Student: The target is an NADPH-dependent FMN reductase-like domain-containing protein from Bacillota, possibly just one domain of it: MNILAISGSPRPARNTAGLMKLIVESAKAHVSNVDAMWCNLNDMTYSGCQSCLACKEPTARSCVRKDALAFVLDVMVASQAWVIGTPVYMGHVSGQLKLLLDRMYGFIGPNWENRLPAGKRVVVAITQGAGEECHRDLAEELAELLGRRGLETRVIRACNMRVDVPVPEFSQAVKEEAAALGKWLAGAL

The starting design is a 65-residue minibinder: FNSRDPEERRAALRRAFDELSALIRRRHSNAGWAERTIAAGRRRAEEGDDLEGAVRTLRQMARPQ

A model of the two together, with the target as the first chain:
């Protein structure tokens, strides 16, 4: 099993990375031969979608821009599973992640066909300072977006997070959900 | 990467790419996934004309977890 972990957080060792790590470590604990690679979008140089429509040519396979996101998109195709992490900034995913999501338009063919191989599982890990009642619609929108790409998608939300502590603190419920998602991601559930 | 000579800098980046590729191959038991990841980096270096960016991204993916 190979897992690509993609962090949209500008802070590589805090709440978002911590939640993603709970999921990845659970997958490794329950399934033998789980490999993971990590990337942090904030440490890369890239642009958003340029609306060039080159990805809609019949011979295209994905977005044709040749920057850091092209590298990440290629590895996303090669990976069996993804863990995508984001804080909630201004009610949405981070700007870093949003640029990647826009470039995933290249996974849609000119006749709306899905270019991604079938059977990929994705966990979206969302961290927010706000309480559980805030931003529920964001989680639903992300699940729908990714589900329309043929991805089996689950979303976890870690709410009431503090940003002023060096070590993330997750509730027991979040820890249990993250552990279950790690098992699911690796095919154990 | 310290060199001010463009040729020396490019050669150093190529060596870094090769070293990181070797690390990825050693760290991951799934050889197909490792080679597809390295190939993605090579496409960025060559087709995207961005060897330095390819090295930086590959370094992230080669880090211990």
């Amino acid at each position: 099993m190979n897992i690509l972990a993609i962090s949209g957080s500008p802070r590589p060792a805090r709440n978002t990375a911590g939640l993603m790590k709970l999921i990845v470590e659970s997958a490794k604990a329950h399934v033998s031969n789980v490999d993971a690679m990590w990337c942090n979008l904030n440490d890369m140089t890239y642009s958003g979608c340029q609306s060039c429509l080159a990805c809609k040519e019949p011979t295209a396979r994905s977005c044709v821009r040749k920057d850091a996101l092209a590298f990440v998109l290629d590895v996303m195709v090669a990976s069996q599973a993804w863990v995508i992490g984001t804080p909630v900034y201004m009610g949405h995913v981070s700007g870093q992640l949003k640029l990647l999501l826009d470039r995933m338009y290249g996974f849609i063919g000119p006749n709306w066909e899905n270019r991604l191989p079938a059977g990929k599982r994705v966990v979206v890990a969302i961290t927010q300072g706000a309480g559980e009642e805030c931003h529920r619609d964001l989680a639903e929108e992300l699940a729908e977006l990714l589900g329309r790409r043929g991805l089996e998608t689950r979303v976890i939300r870690a709410c009431n997070m503090r940003v002023d502590v060096p070590v993330p603190e997750f509730s027991q419920a979040v820890k249990e959900e993250a552990a279950a998602l790690g098992k699911w991601l690796a095919g154990a559930l | 990467f310290n060199s001010r000579d463009p040729e020396e800098r490019r050669a150093a980046l190529r060596r870094a790419f090769d070293e990181l590729s070797a690390l990825i191959r050693r760290r991951h038991s799934n050889a197909g996934w490792a080679e597809r990841t390295i190939a993605a980096g090579r496409r960025r270096a060559e087709e995207g004309d961005d060897l330095e960016g390819a090295v930086r991204t590959l370094r992230q993916m080669a880090r211990p977890q």

How does it sit on the target?

Tutor: The binder's second and third helices cover a patch formed by target strands, carrying M37 and C39, and a target helix, carrying F71, V75 and A78. Binder loop residues H28, S29 and N30 run alongside target D35. Every structure here is modelled, and each effect on binding comes from a calculation rather than an experiment.

Student: Each mutant is built on the best design so far, the template. What does L58Y do to the starting design?

Tutor: Binder L58, in helix 3, rests against target F71. The mutant comes out far behind in the prediction, with no reliable placement on the target. Tyrosine may be too bulky and polar for this spot.

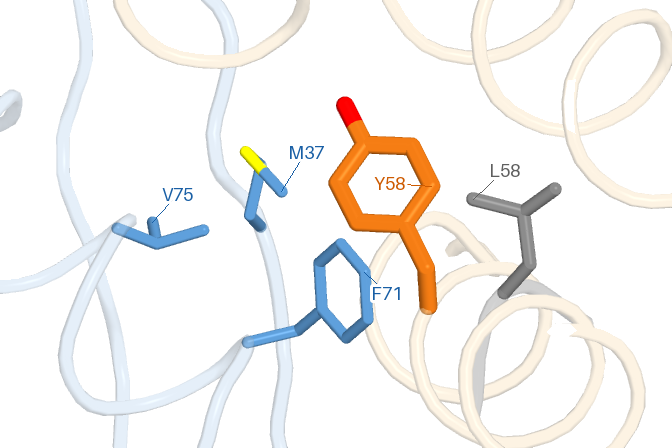
L58Y near target M37, F71 and V75, with the old side chain gray, the new one orange and target residues blue. Dashes in these pictures mark polar contacts in a single prediction; a bond that most other predictions lack is treated as absent in the text.

Student: What about N30I?

Tutor: N30, in the binder's loop, makes a backbone hydrogen bond to target D35. The substitution is predicted to be very harmful, and the binding mode becomes uncertain. A greasy, branched side chain may suit neither the loop's shape nor its polar surroundings.

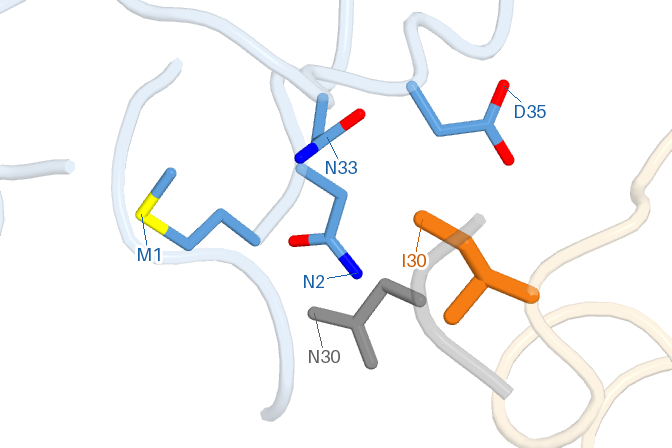
N30I beside target M1, N2, N33 and D35.

Student: And S29P, next door?

Tutor: Binder S29 hydrogen-bonds to target D35 through both backbone and side chain. This mutant falls far behind in the prediction and has no settled pose. Proline lacks both a hydroxyl and a backbone NH, and it restricts the loop's geometry, any of which could matter.

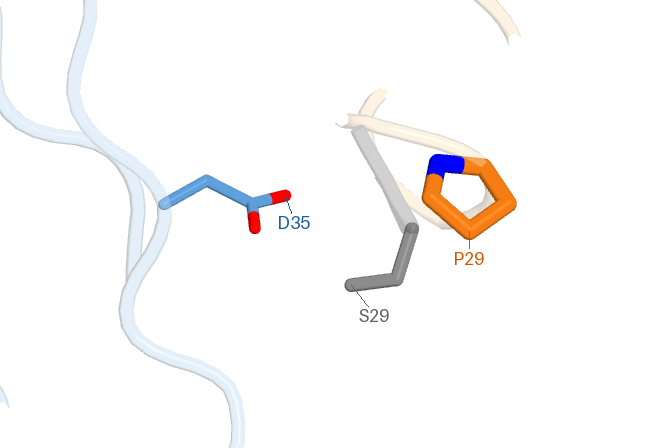
S29P overlaid on the template's pose, beside target D35.

Student: How does the charge reversal E47R fare?

Tutor: E47, in binder helix 2, forms a salt bridge with target K66. Reversing it is predicted to be very harmful, leaving no dependable model of the complex. One plausible cause is repulsion between the arginine and that lysine.

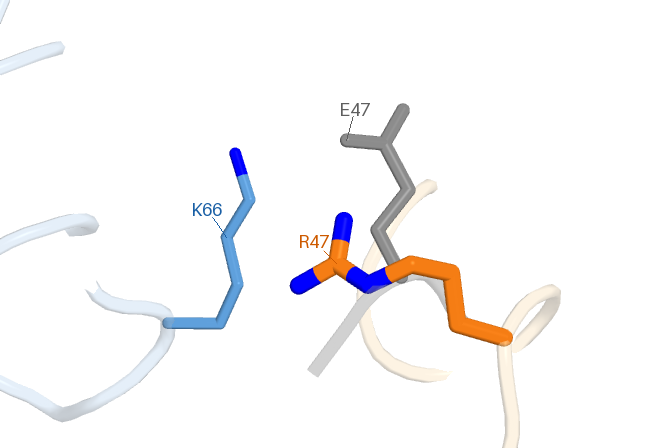
E47R overlaid on the template's pose, near target K66.

Student: What happens with R36A?

Tutor: Binder R36, also in helix 2, leans on target A78. The mutant comes out ahead in the prediction and becomes the template. Alanine only grazes A78, while binder S29 loses its side-chain hydrogen bond to target D35 and binder R44 loses contact with target F71. These losses don't explain the gain, though a long, charged side chain may have been awkward beside the nonpolar A78.

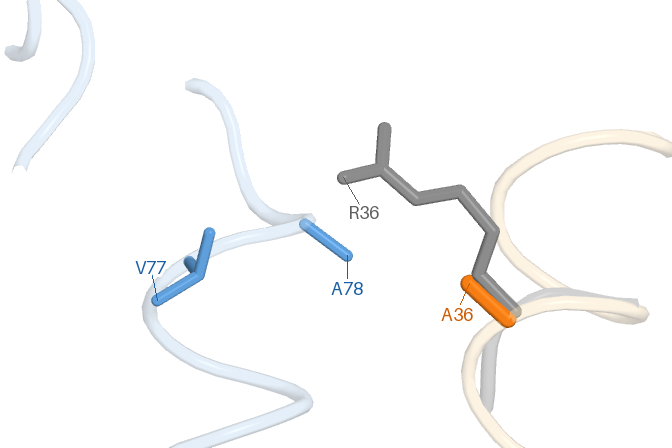
R36A next to target V77 and A78.

Student: With A36 in place, what does T37R do?

Tutor: Binder T37 sits against target M37, F71 and V75. Arginine is predicted to be very harmful there, and no clear docking emerges. It probably forces a large, charged group into a tight hydrophobic patch.

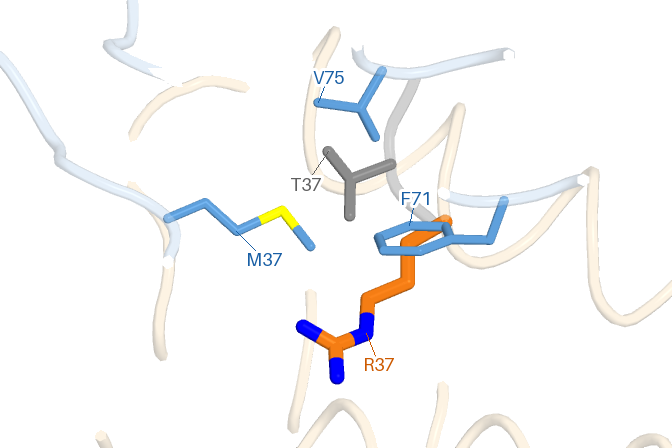
T37R among target M37, F71 and V75.

Student: And the pair A40V/R56Y?

Tutor: A40, in binder helix 2, lies against target F71 and D74, while R56, in helix 3, just brushes target D43. Together the substitutions come out far behind in the prediction, without a trustworthy pose. Valine might crowd the target helix, but either change could be responsible.

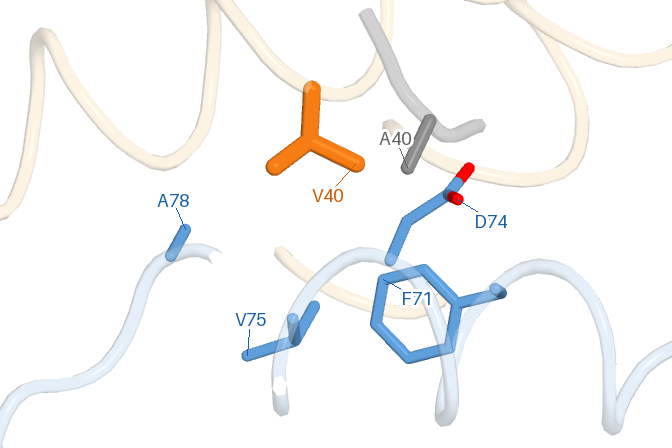
A40V with target F71, D74, V75 and A78.

Student: What about A40R on its own?

Tutor: This replaces the same methyl group facing target F71 and D74. It is predicted to be very harmful, and the binder cannot be placed with confidence. Although arginine could in principle pair with D74, the helices seem to approach too closely to admit it.

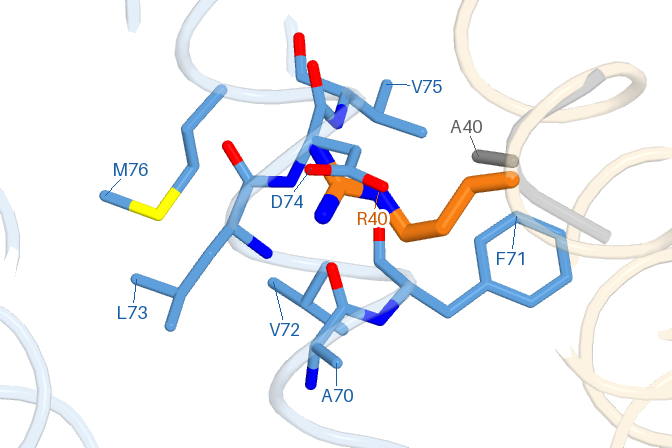
A40R overlaid on the template's pose, against target residues A70 through M76.

Student: How does E47F/R56K turn out?

Tutor: In this template, binder E47 has only glancing contact with target K66, as binder R56 does with target D43. The mutant lands far behind in the prediction, its position unresolved. Losing the negative charge near K66 could matter, as could losing arginine's guanidinium group, and the pair cannot separate the two.

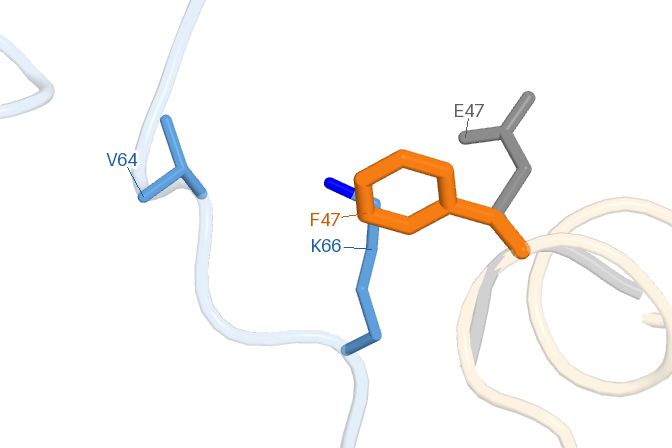
E47F overlaid on the template's pose, near target V64 and K66.

Student: And R56A alone?

Tutor: It trims the binder arginine that skims target D43. The substitution is predicted to be very harmful, with no convincing complex. So faint a contact doesn't explain that, though R56 may contribute longer-range attraction or support the binder's fold. Its loss could also have hurt both earlier pairs.

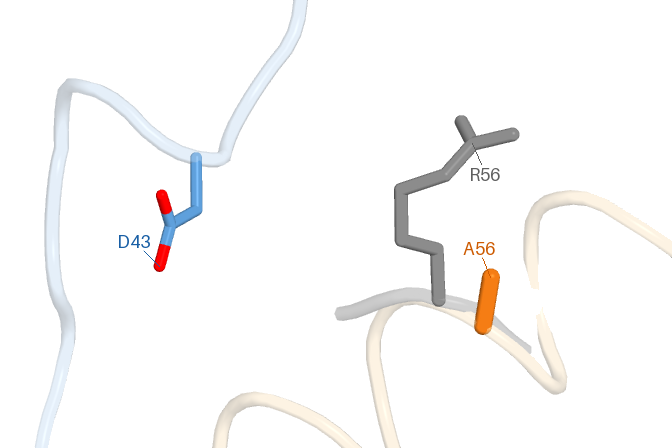
R56A near target D43.

Student: What does W33Y do?

Tutor: W33, in binder helix 2, nestles among target N2, I3, L4, D35, A36, M37, A78 and S79, and hydrogen-bonds to S79. Tyrosine comes out far behind in the prediction, and the docking is uncertain. Its single ring probably cannot fill the space between strands and helix as the larger indole does.

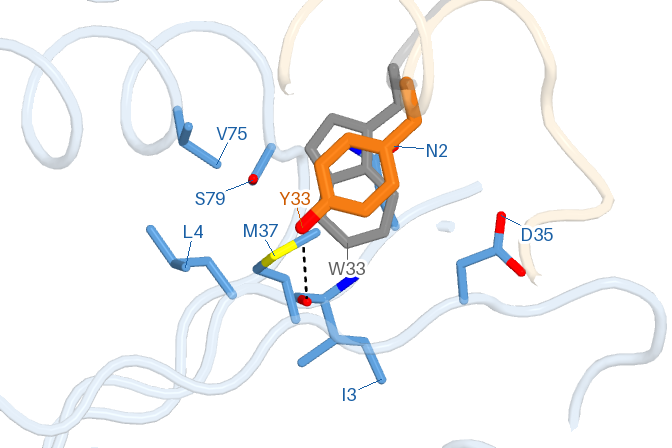
W33Y amid target N2, I3, L4, D35, M37, V75 and S79.

Student: And W33K?

Tutor: Lysine replaces the same tryptophan, between the target's strands and its A78 and S79. This is predicted to be very harmful too, and yields no reliable pose. A flexible, charged chain is presumably a poor stand-in for a broad, flat ring system.

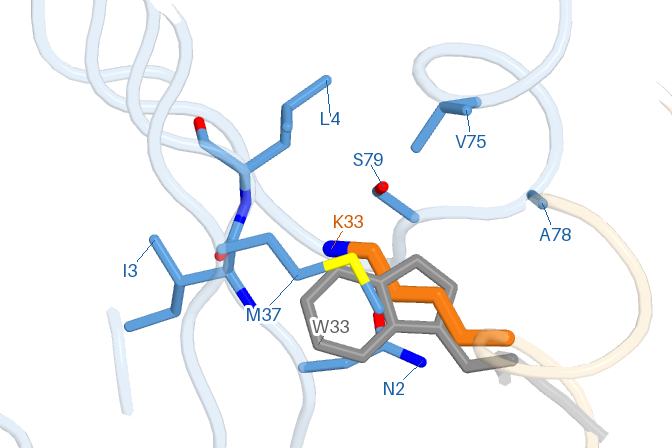
W33K overlaid on the template's pose, amid target N2, I3, L4, M37, V75, A78 and S79.

Student: What about T37S?

Tutor: It removes just a methyl group from the binder threonine touching target M37, F71 and V75. The mutant ends up far behind in the prediction, with no well-defined placement. Taken with T37R, this suggests a site that needs a compact side chain with some nonpolar bulk.

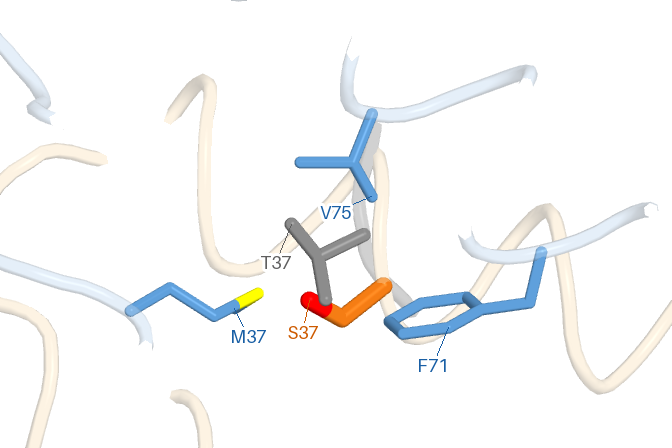
T37S among target M37, F71 and V75.

Student: How does R43K fare?

Tutor: R43, in binder helix 2, makes a salt bridge with target D74. Lysine is predicted to be very harmful, leaving the binder's position in doubt. Since the charge is unchanged, arginine's reach or its forked hydrogen-bonding group may be what counts.

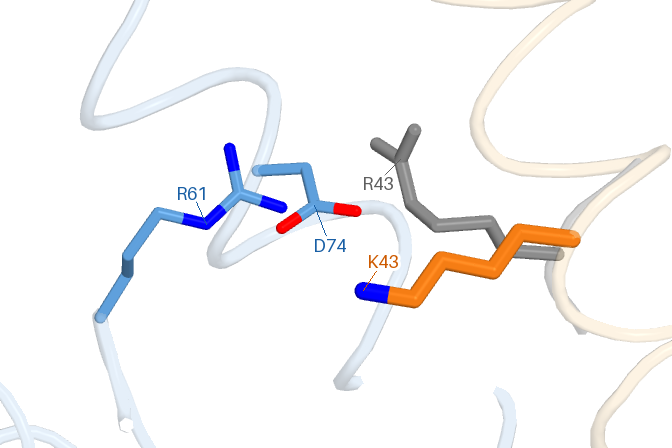
R43K with target R61 and D74.

Student: And its neighbor, R44L?

Tutor: Binder R44 lies against target D67 and A68. This mutant comes out far ahead in the prediction, so the template now carries R36A/R44L. Leucine touches the same target residues. Elsewhere, binder W33 switches its hydrogen bond from target S79 to D35 and leaves A78, and binder S29 loses its backbone hydrogen bond to D35. The contacts don't account for so large a gain. Perhaps position 44 mainly supplies packing, which leucine offers with less flexibility and no charge to bury.

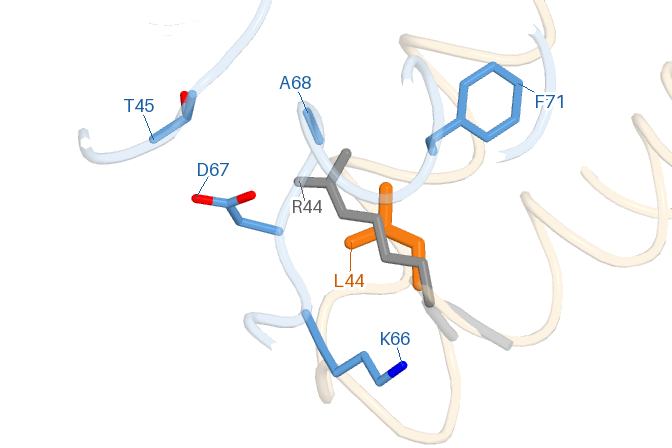
R44L beside target T45, K66, D67, A68 and F71.

Student: What does Q65R do?

Tutor: Q65, the binder's C-terminal residue, hydrogen-bonds to target K28 in this template. The substitution is predicted to be harmless but no real help, so the template keeps glutamine. Arginine makes only light contact with target A36 and W38, while binder W33 returns to target A78 and S79 and drops its hydrogen bond to D35. A chain end may be mobile enough to accept either residue.

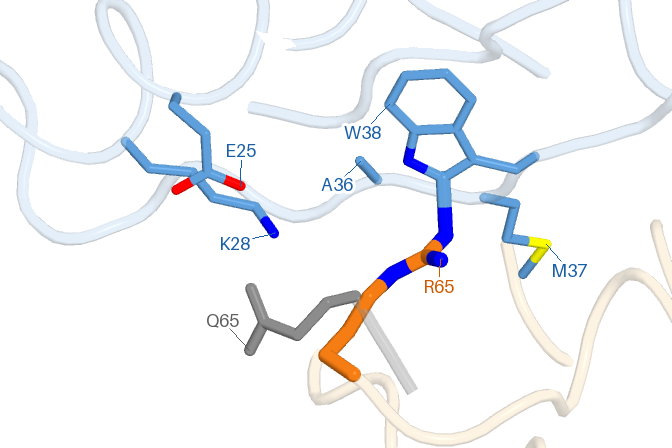
Q65R near target E25, K28, A36, M37 and W38.

Student: What about N30D/M61F?

Tutor: Binder N30 has no consistent target contact in this template, and M61, in helix 3, rests on target L4, M37, C39 and F71. The pair is predicted to be helpful and is carried forward. D30 hydrogen-bonds to target N2 and lies against D35, bonding to it through the backbone. F61 keeps methionine's partners and adds target W38 and V75.

Binder S29 also regains its backbone bond to D35, W33 again touches A78 and bonds to S79 in place of D35, and E47 loses a salt bridge it had re-formed with target K66. Aspartate may anchor the loop and phenylalanine may cover the hydrophobic patch more fully, but neither can be credited alone.

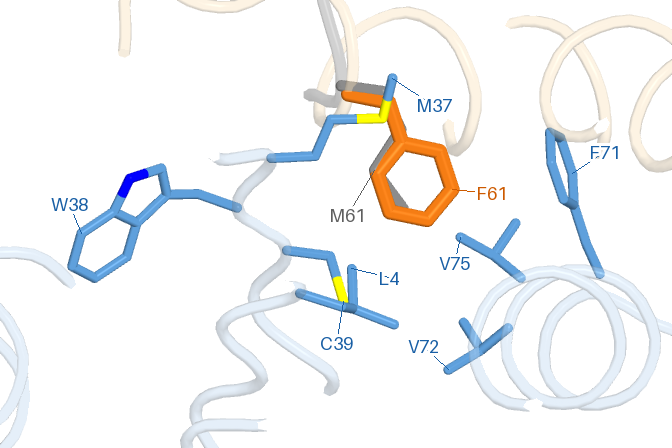
M61F against target L4, M37, W38, C39, F71, V72 and V75.

Student: Which design is best overall?

Tutor: The one carrying N30D/R36A/R44L/M61F. It comes out far ahead of the starting design in the prediction, with a confidently modelled interface. Its sequence is: FNSRDPEERRAALRRAFDELSALIRRRHSDAGWAEATIAAGRRLAEEGDDLEGAVRTLRQFARPQ

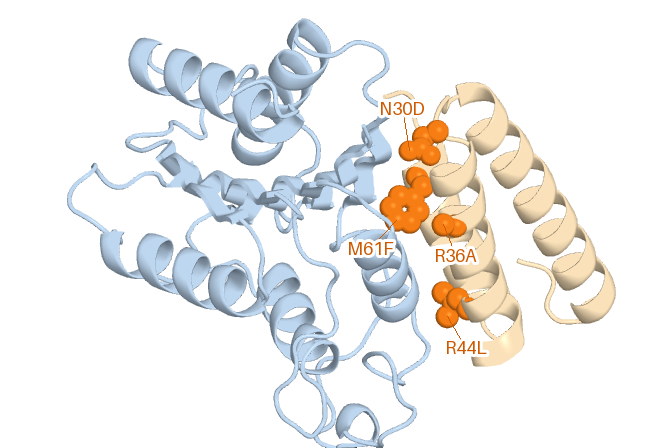
The final complex, with the target pale blue, the binder pale orange and the side chains changed by N30D/R36A/R44L/M61F as orange spheres.

Student: So what does this target want from a binder?

Tutor: The predictions favor closely fitted cover over target M37, F71 and V75. On the binder, that means tryptophan at 33, threonine at 37, a small alanine at 40 and leucine at 58. Phenylalanine at 61 is favored together with aspartate at 30, in a polar loop whose backbone bonds to target D35. Around this core, the predictions prefer alanine at 36 and leucine at 44 over arginine, yet favor keeping arginine at 43, opposite target D74, and at 56, which hydrogen-bonds to target T45 in the final model. Position 65 accepts glutamine or arginine.

They argue against long, positive side chains at binder positions 33, 37 and 40, tyrosine at 58, proline at 29, isoleucine at 30 and a charge reversal at 47. Even the conservative substitutions W33Y, T37S and R43K are predicted to be very harmful, so exact shape seems to matter at those positions as well as chemical class.